Side-chain replacements in a nanobody directed at an Actinoalloteichus MarR family regulator

A binder at this site had to accommodate charged and nonpolar groups lying close together. Three glutamates shared a helix with leucine, phenylalanine and alanine, while the neighboring surface presented histidine, arginine, aspartate and exposed loop backbone. Covering such a surface displaces water from polar groups, which then need new partners. The target was a MarR family winged helix-turn-helix transcriptional regulator from Actinoalloteichus, possibly represented by a single domain, and the binder was a 125-residue nanobody (VHH). All structures and binding effects described here were computed and would require confirmation by experiment.

Target sequence: MPLDVAVGARAVSAEPWVMWETLIAAVQRWTVQPADALRNCHGISVYDYRLLRLLARAPQPMRKAIANTALDLPPRSLDHSVVRLADRGYLTVTGRGSGKRLALTDLGIEFLEAVVETLRSATADSLAGTSLAPGDRAVLISLLNRLRR

Starting nanobody sequence: DVQLVESGGGLVNPGGSLRLSCAASGRTLGLLLMGWFRQAPGKEREFVVAITKRGRIYDAVSLEGRFTISRDNAKNTVYLQINSLRPEDTAVYYCASSYNLDVRRYNSESQYAYWGQGTLVTVSS

The predicted pose of the binder on its target:
């Protein structure tokens, strides 16, 4: 793979590695404020948030193995999130071993609603300092969804 | 930052009623739990009652239902109705709030990140 990319202003080219590097840099910049808000306000990680969101948007109870596959997280990260969130009363764990199932509690649903309100504010604040217009956001979301397939 | 301002304290006769208010301002979006603690003279501060944004209530068993909490989310305000007042209810009442609720610690001061200055309730003997 050639790594001798031109120095200076980055050309608007269709090269896959330029797009990949641009995306990584953008994500790293824009993720800081929402992640800090999750930690400082709600005492949770982005991984915790992703698990709660997954459970809220899918049939429950959900097999833990299915959640692990859907989140594509390191196995230890999911186990840690499950223990933390269950201890706080946000989800329940039923079954044993490979038969473990996860479900949100009523408190978990209410907590996630509060988290989403915090994230709306934090993500809006994160974007306020950029040159992205609201129409640009819709285009970006469409392109990113195509990338996810 | 969240600011909490209590009001409604005062002097009341035994058997009377009182309604305390606590208005939240600042970063109130995402604020999950609001509640009340009290501190009687010479005693440690103790949990009274708390309410979530959807109206789930956590109360101290020892208060026998004389304390009723409600919440107006549009005004970011929580209310504490105290009925059948007794001299032992004399205390400074503090409003407290949190973005979290650990179900194991709803009655712990460490659960609550933000605190008001307190409002004094005096029940004459």
């Amino acid at each position: 793979m050639p790594l001798d990319v031109a120095v200076g202003a980055r050309a608007v080219s269709a090269e896959p590695w330029v797009m990949w590097e641009t995306l990584i840099a953008a994500v790293q910049r824009w993720t800081v404020q929402p992640a800090d808000a999750l930690r400082n306000c709600h005492g949770i990680s982005v991984y915790d948030y992703r698990l709660l969101r997954l459970l809220a948007r899918a049939p429950q109870p959900m097999r833990k193995a299915i959640a692990n596959t859907a989140l594509d997280l390191p196995p230890r990260s999911l186990d840690h999130s499950v223990v933390r969130l269950a201890d706080r009363g946000y989800l329940t764990v039923t079954g044993r071993g490979s038969g473990k199932r996860l479900a949100l509690t009523d408190l978990g649903i209410e907590f996630l609603e509060a988290v989403v309100e915090t994230l709306r504010s934090a993500t809006a604040d994160s974007l306020a300092g950029t040159s992205l217009a609201p129409g640009d956001r819709a285009v970006l979301i469409s392109l990113l969804n195509r990338l996810r397939r | 930052d969240v600011q909490l301002v209590e009001s409604g304290g005062g002097l009341v006769n035994p058997g009377g009623s009182l309604r305390l208010s606590c208005a939240a301002s600042g970063r109130t979006l995402g604020l999950l739990l609001m509640g009340w603690f009290r501190q009687a003279p010479g005693k440690e501060r103790e949990f009274v009652v708390a309410i979530t944004k959807r109206g789930r209530i956590y109360d101290a068993v020892s208060l026998e239902g004389r304390f009723t909490i409600s919440r107006d989310n549009a005004k970011n305000t929580v209310y504490l109705q105290i009925n059948s007042l007794r001299p032992e209810d004399t205390a400074v009442y503090y409003c407290a709030s949190s973005y979290n609720l650990d179900v194991r610690r709803y009655n712990s001061e460490s659960q609550y990140a933000y605190w008001g200055q307190g409002t004094l309730v005096t029940v004459s003997s």

Residues were numbered sequentially along each chain, without an antibody numbering scheme. In the starting model, the nanobody's CDR1 and CDR2 loops met the target helix bearing Glu110, Glu113 and Glu117. CDR3 ran from target Cys41 and His42 to the segment spanning Asp87 to Tyr90. A script chose the replacements, all in the nanobody, and each step was built on and compared with the current lead, initially the starting design.

Step 1. L101P replaced a CDR3 leucine that packed against target Leu107 and hydrogen-bonded through its backbone to Tyr90. The predicted effect was to weaken binding greatly, and the replacement was discarded. The variant could not be placed reliably on the target. Proline lacks an amide hydrogen and restricts the backbone, so it may have been incompatible with the bond to Tyr90.

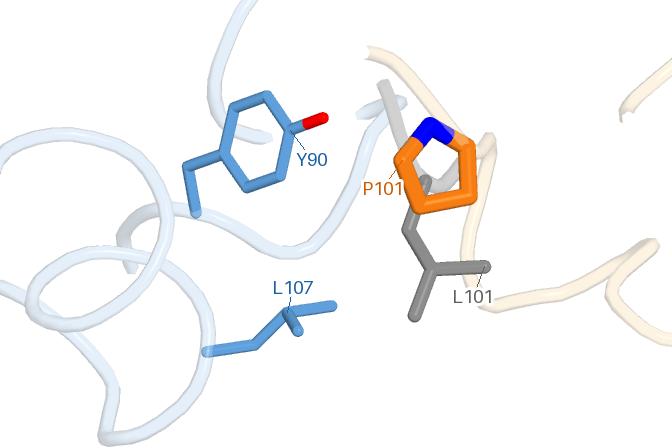
L101P is shown with target Tyr90 and Leu107, with the old side chain in gray, the new one in orange and target residues in blue. The close-ups each come from a single predicted structure, whose polar contacts are dashed; the description keeps to bonds found in a majority of the models.

Step 2. R54Y replaced a CDR2 arginine that formed a salt bridge with target Glu113 and met Glu110 through packing and a backbone hydrogen bond. In the prediction, this replacement strongly disfavored binding, and it was not kept. No dependable bound arrangement emerged. A rigid, neutral ring was probably a poor substitute for a flexible cation beside two carboxylates.

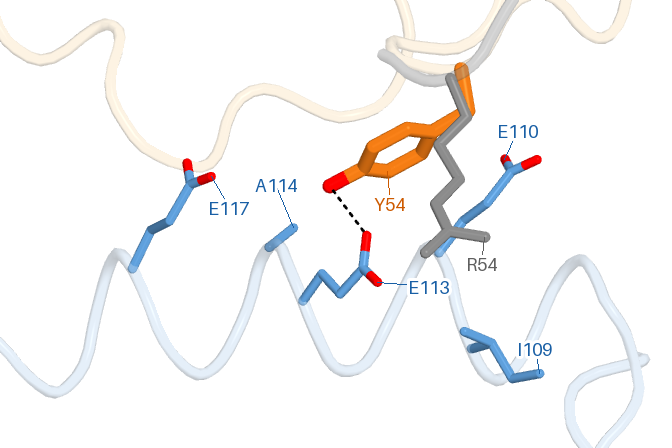
R54Y is shown with target Ile109, Glu110, Glu113, Ala114 and Glu117.

Step 3. N100W replaced a CDR3 asparagine that lay against target His42 and hydrogen-bonded to the backbone of Cys41. The computed result was that binding improved, and this variant became the current lead. Trp100 gave up the hydrogen bond but packed against His42, Arg88 and Phe111, while nanobody Leu32 lost its contact with Phe111. The broad indole ring reached three separate stretches of the target chain, and the surface it covered probably outweighed those losses.

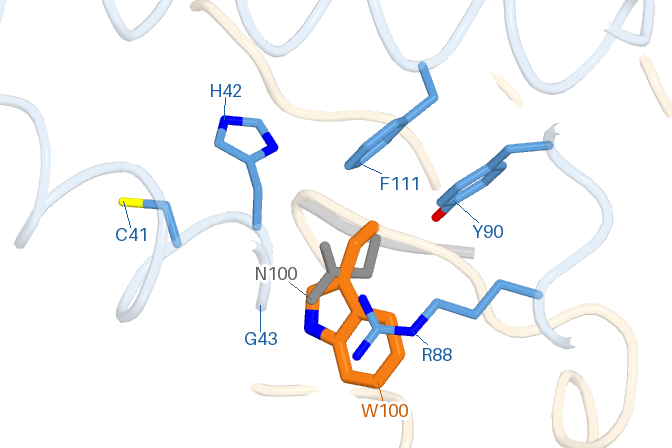
N100W is shown with target Cys41, His42, Gly43, Arg88, Tyr90 and Phe111.

Step 4. W100I replaced the new tryptophan, which spanned target His42, Arg88 and Phe111. With this replacement applied, predicted binding fell sharply, so Trp100 was retained. Ile100 touched only His42. Nonpolar character alone thus appeared insufficient, since isoleucine, like the original asparagine, did not reach the other two residues.

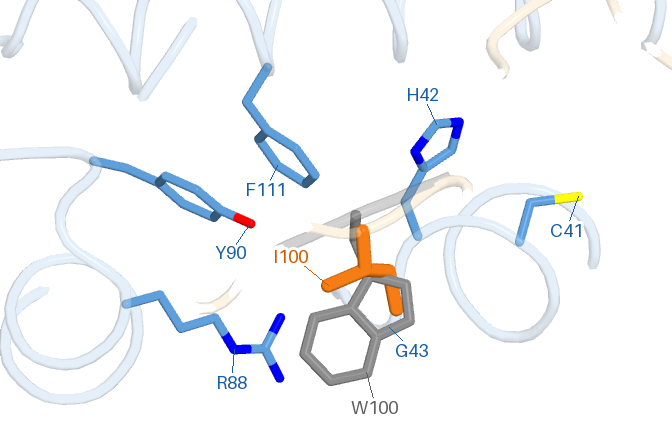
W100I is shown with target Cys41, His42, Gly43, Arg88, Tyr90 and Phe111.

Step 5. G30V replaced a CDR1 glycine whose backbone hydrogen-bonded to target Glu117. Its computed effect was to weaken binding substantially, and the current lead was unchanged. Val30 packed against Ala114 and Glu117, but the hydrogen bond disappeared. A branched, nonpolar side chain may have displaced the loop and covered part of the carboxylate without offering it a partner.

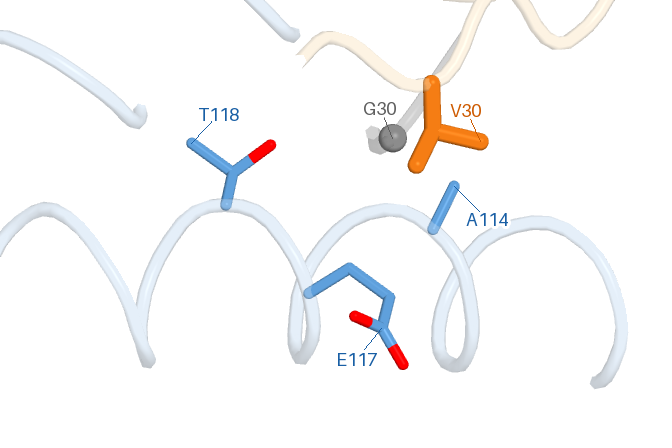
G30V is shown with target Ala114, Glu117 and Thr118.

Step 6. T52S and R104N were introduced together. Thr52 in CDR2 hydrogen-bonded to target Glu110, while Arg104 in CDR3 engaged Asp87 through packing, a salt bridge and a hydrogen bond to its backbone. The pair was predicted to disfavor binding strongly, and neither was kept. Ser52 and Asn104 preserved the hydrogen bonds, and nanobody Val103 gained contact with target Leu107, but the salt bridge and packing at Asp87 were lost. That loss was a plausible cause, although a cost from removing the threonine methyl group could not be excluded.

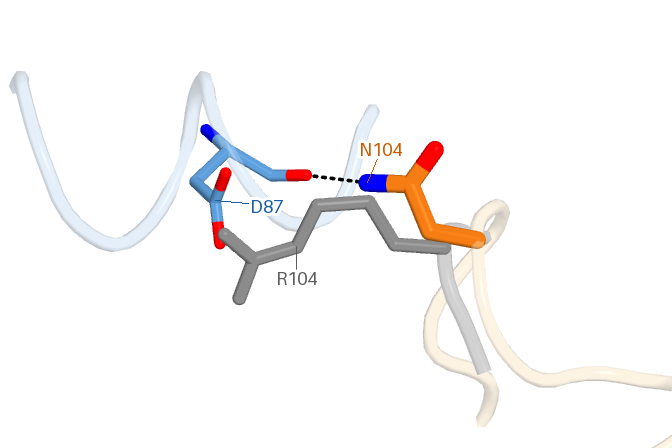
R104N is shown with target Asp87.

Step 7. K53P replaced a CDR2 lysine that formed a salt bridge with target Glu117 and a backbone hydrogen bond with Glu110. The outcome was a severe deterioration in modelled binding, and the variant was set aside. Its position on the target remained uncertain. Proline removed both the positive charge and the backbone amide hydrogen, and either loss could have loosened the loop's hold on the acidic helix.

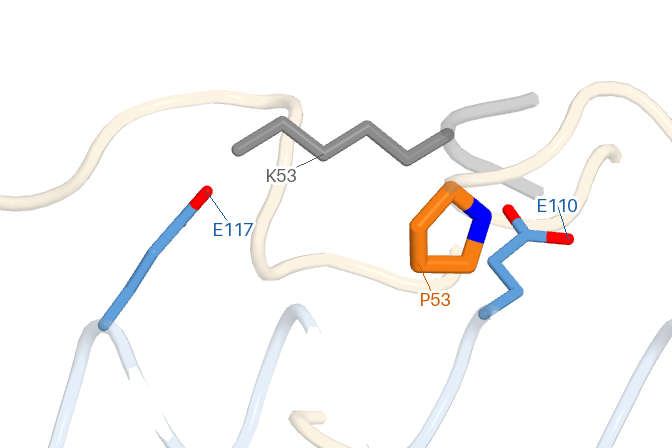
K53P is shown with target Glu110 and Glu117, with the variant superimposed on the earlier design's pose.

Step 8. Y99W replaced a CDR3 tyrosine that packed against target Cys41 and His42 and made a backbone hydrogen bond to His42. When it was applied, expected binding dropped steeply, and Tyr99 was retained. Trp99 made the same contacts, which therefore did not explain the result. The larger ring may simply have fitted less comfortably.

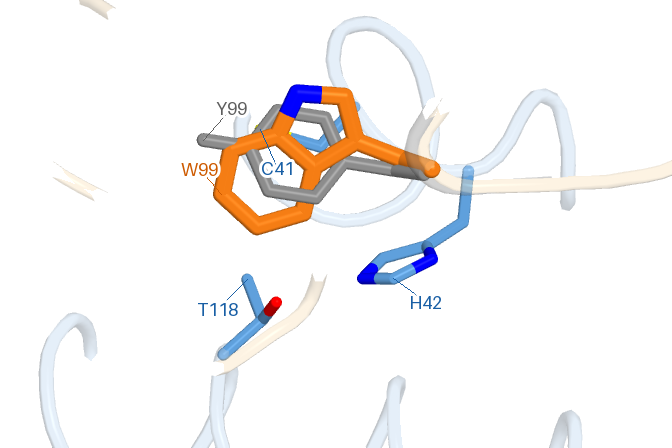
Y99W is shown with target Cys41, His42 and Thr118.

Step 9. R54H replaced the CDR2 arginine that contacted target Glu110 and paired with Glu113. The replacement was predicted to weaken binding and was not adopted. His54 preserved the Glu110 contacts but formed a hydrogen bond with Glu113 in place of the salt bridge. Histidine is shorter and mostly uncharged at neutral pH, which probably made it a less effective partner for the carboxylate.

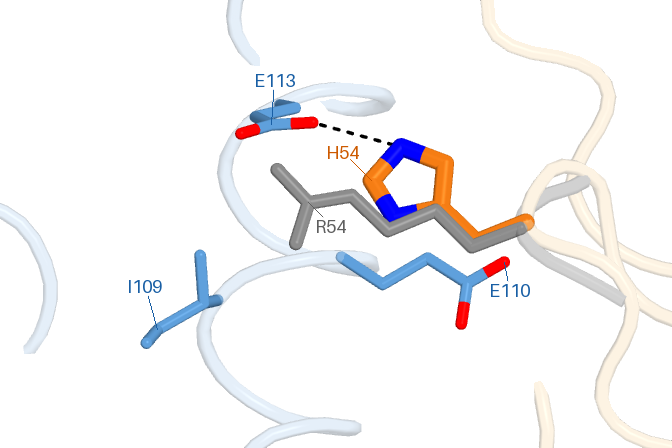
R54H is shown with target Ile109, Glu110 and Glu113.

Step 10. R104Y replaced the CDR3 arginine that packed against target Asp87 and bonded to both its side chain and its backbone. By computation, this replacement heavily disfavored binding, and Arg104 remained. No trustworthy model of the complex was obtained. Together with step 6, the result suggested that Asp87 was best served by a long, positively charged side chain.

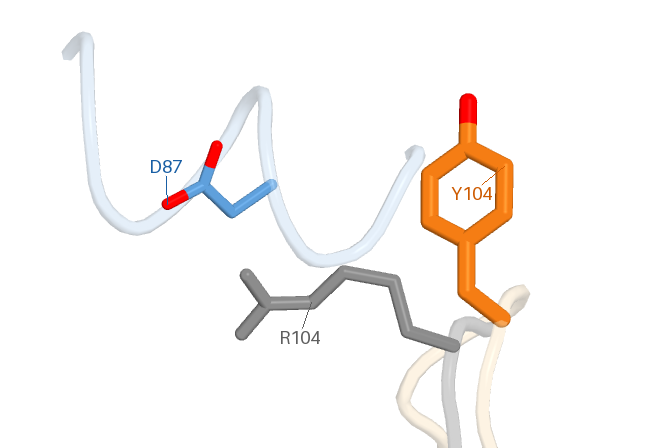
R104Y is shown with target Asp87.

Step 11. K53R replaced the CDR2 lysine that paired with target Glu117 and bonded through its backbone to Glu110. The predicted result was improved binding, and the variant became the current lead, carrying Arg53 and Trp100. Arg53 kept the backbone bond and packed against Ala114, while nanobody Leu32 regained contact with target Phe111. The Glu117 salt bridge was lost, so that particular pairing appeared dispensable. The gain may have come from closer packing while a positive charge remained near the acidic helix.

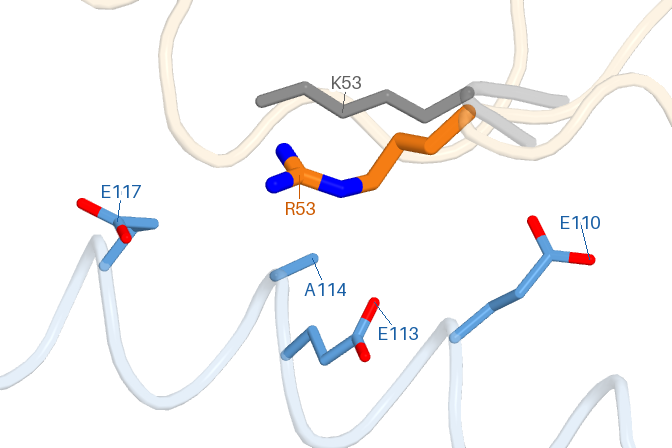
K53R is shown with target Glu110, Glu113, Ala114 and Glu117.

Step 12. T52N replaced the CDR2 threonine that hydrogen-bonded to target Glu110. With this change in place, computed binding went down markedly, and Thr52 was kept. The modelling did not settle on a reliable complex. Asparagine can also donate hydrogen bonds, but its donor lies farther from the backbone and may not have fitted where nanobody residues 52 to 54 converged on Glu110.

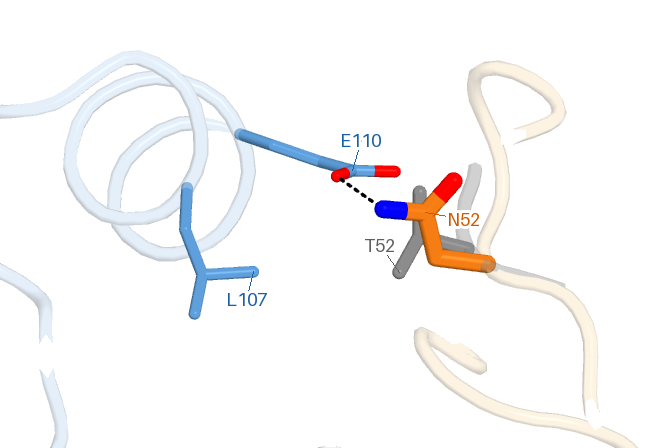
T52N is shown with target Leu107 and Glu110.

Step 13. R27I replaced a CDR1 arginine that only grazed target Cys41. Its predicted effect was to weaken binding, and it was not carried forward. Ile27 made no persistent contact with the target. So marginal a change in contacts hardly explained the outcome, which may instead have reflected altered loop shape or the loss of positive charge near an acidic surface.

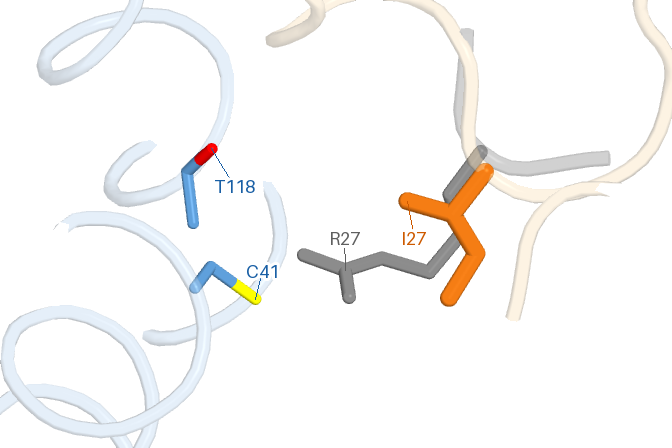
R27I is shown with target Cys41 and Thr118.

Step 14. R54Q replaced the CDR2 arginine that lay against target Glu110 and formed a salt bridge with Glu113. This replacement disfavored binding in the model, and the current lead stood. Gln54 kept the Glu110 contacts and hydrogen-bonded to Glu113, while neighboring Arg53 lost its packing against target Ala114. Tyrosine, histidine and glutamine had all fallen short of arginine here, which pointed to charge as the likely common factor.

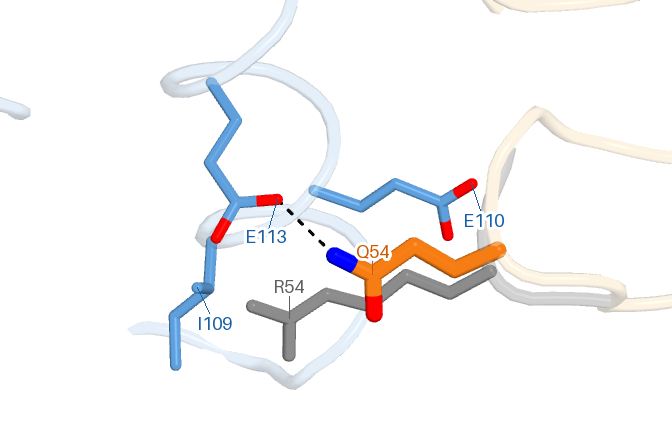
R54Q is shown with target Ile109, Glu110 and Glu113.

Step 15. Y99T replaced the CDR3 tyrosine that rested on target Cys41 and His42 and bonded to His42 through its backbone. The predicted outcome was a large deterioration in binding, and the variant was dropped. Thr99 kept the backbone bond and added a hydrogen bond to the Cys41 backbone, and nanobody Arg53 formed a salt bridge with target Glu117. However, packing at position 99 vanished, and nanobody Trp100 lost contact with target Phe111. The new polar contacts apparently could not make up for the lost packing. With step 8, this suggested a preference for a ring of about tyrosine's size.

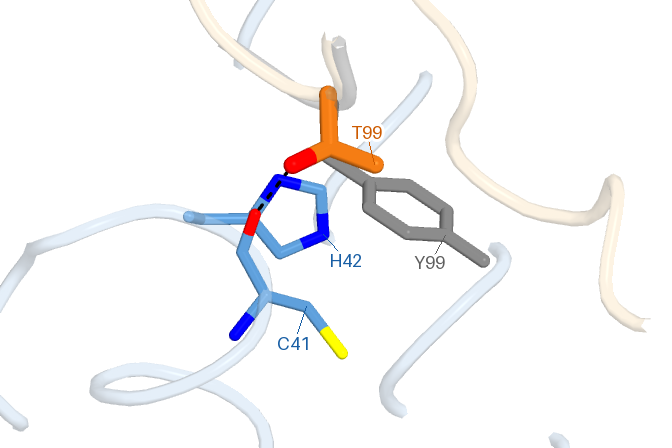
Y99T is shown with target Cys41 and His42.

Step 16. D102N replaced a CDR3 aspartate that packed against target Arg88. When it was applied, predicted binding stayed about level, and the current lead kept Asp102. Asn102 still touched Arg88 and added a hydrogen bond to Asp87, while nanobody Arg104 lost its packing on Asp87. These changes may have offset one another, and a negative charge did not appear necessary here.

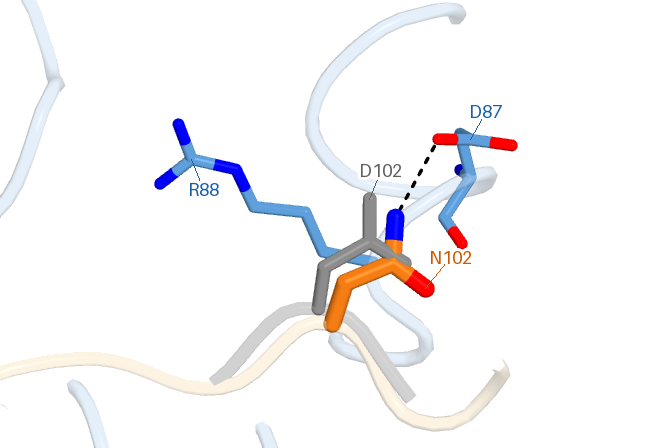
D102N is shown with target Asp87 and Arg88.

Step 17. T52N and W100L were introduced together, replacing the threonine bonded to target Glu110 and the tryptophan packed against His42, Arg88 and Phe111. Their combined effect was to weaken predicted binding greatly, and neither was kept. The nanobody could not be positioned with confidence. Because T52N alone had done much the same in step 12, the contribution of Leu100 could not be judged.

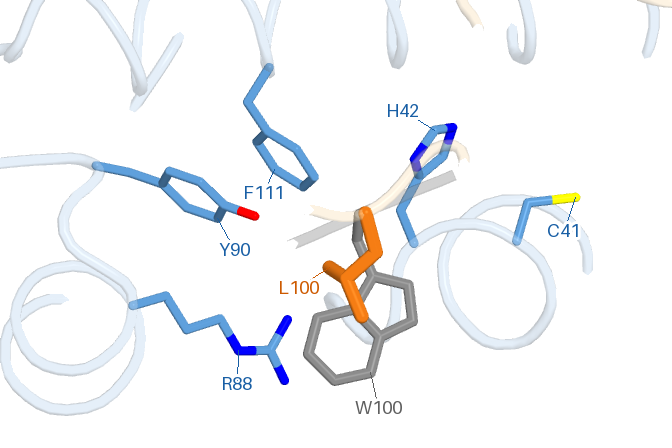
W100L is shown with target Cys41, His42, Arg88, Tyr90 and Phe111.

Step 18. G30S and L101F were introduced together. In the current lead, Gly30 in CDR1 only brushed target His42, Ala114, Glu117 and Thr118, while Leu101 in CDR3 packed against Leu107 and made a backbone hydrogen bond to Tyr90. The pair favored binding in the prediction, and both were adopted. Ser30 hydrogen-bonded to the side chain and backbone of Thr118, and Phe101 preserved both contacts of the leucine. Nanobody Leu32 gained packing against target Leu107, and Arg53 gained packing and a salt bridge with target Glu113, while Asp102 lost contact with target Arg88. The small hydroxyl side chain may have anchored CDR1 in a way valine could not, and the ring may have filled more space beside Leu107, but neither replacement was tested alone.

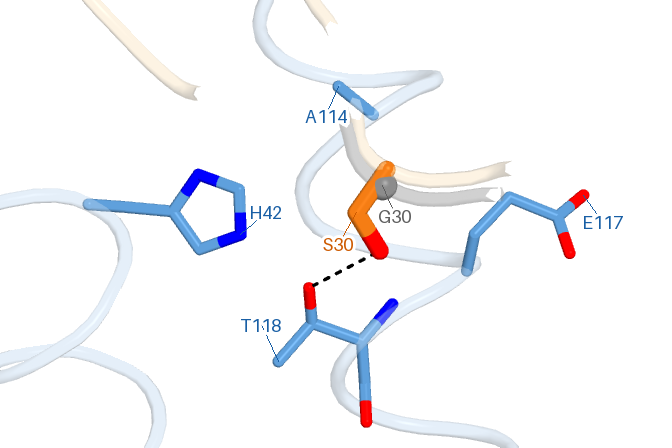
G30S is shown with target His42, Ala114, Glu117 and Thr118.

The design from step 18 was the best overall. It carried G30S, K53R, N100W and L101F, its interface was modelled with confidence, and it was predicted to bind far better than the starting nanobody.

Final nanobody sequence: DVQLVESGGGLVNPGGSLRLSCAASGRTLSLLLMGWFRQAPGKEREFVVAITRRGRIYDAVSLEGRFTISRDNAKNTVYLQINSLRPEDTAVYYCASSYWFDVRRYNSESQYAYWGQGTLVTVSS

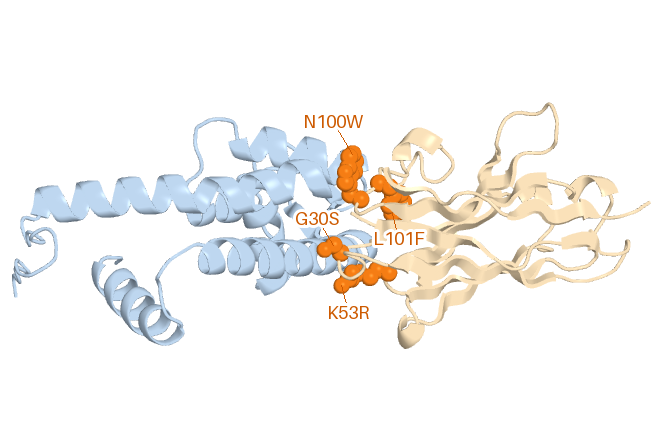
The whole final complex is shown with the target in pale blue, the nanobody in pale orange and the side chains that differ from the start as orange spheres.

Along the target's acidic helix, the predictions favored a compact hydroxyl side chain at nanobody position 52 and arginines at 53 and 54. In the final model, all three bonded to target Glu110, and both arginines paired with Glu113. Nanobody Leu29 packed against target Glu117, and Leu32 against Leu107, Glu110 and Phe111. Position 30 appeared to suit a small residue, with serine able to bond to target Thr118, although its benefit was seen only alongside Phe101.

In CDR3, the predictions favored tyrosine at 99 against target Cys41 and His42, and tryptophan at 100 across His42, Gly43, Arg88 and Phe111. They also supported leucine or phenylalanine at 101 against target Leu107 and arginine at 104 beside Asp87. Nanobody residues 101 and 103 made backbone hydrogen bonds to target Tyr90 and Arg88, respectively, while position 102 tolerated either aspartate or asparagine.

The predictions disfavored proline at nanobody positions 53 and 101, where the backbone bonded to the target, and neutral substitutes for the arginines at 27, 54 and 104. They also argued against valine at 30, asparagine at 52, tryptophan or threonine at 99, and isoleucine at 100. Overall, they favored cations facing the target's carboxylates and well-sized rings over the surface between them, with the backbone hydrogen bonds of CDR2 and CDR3 left intact.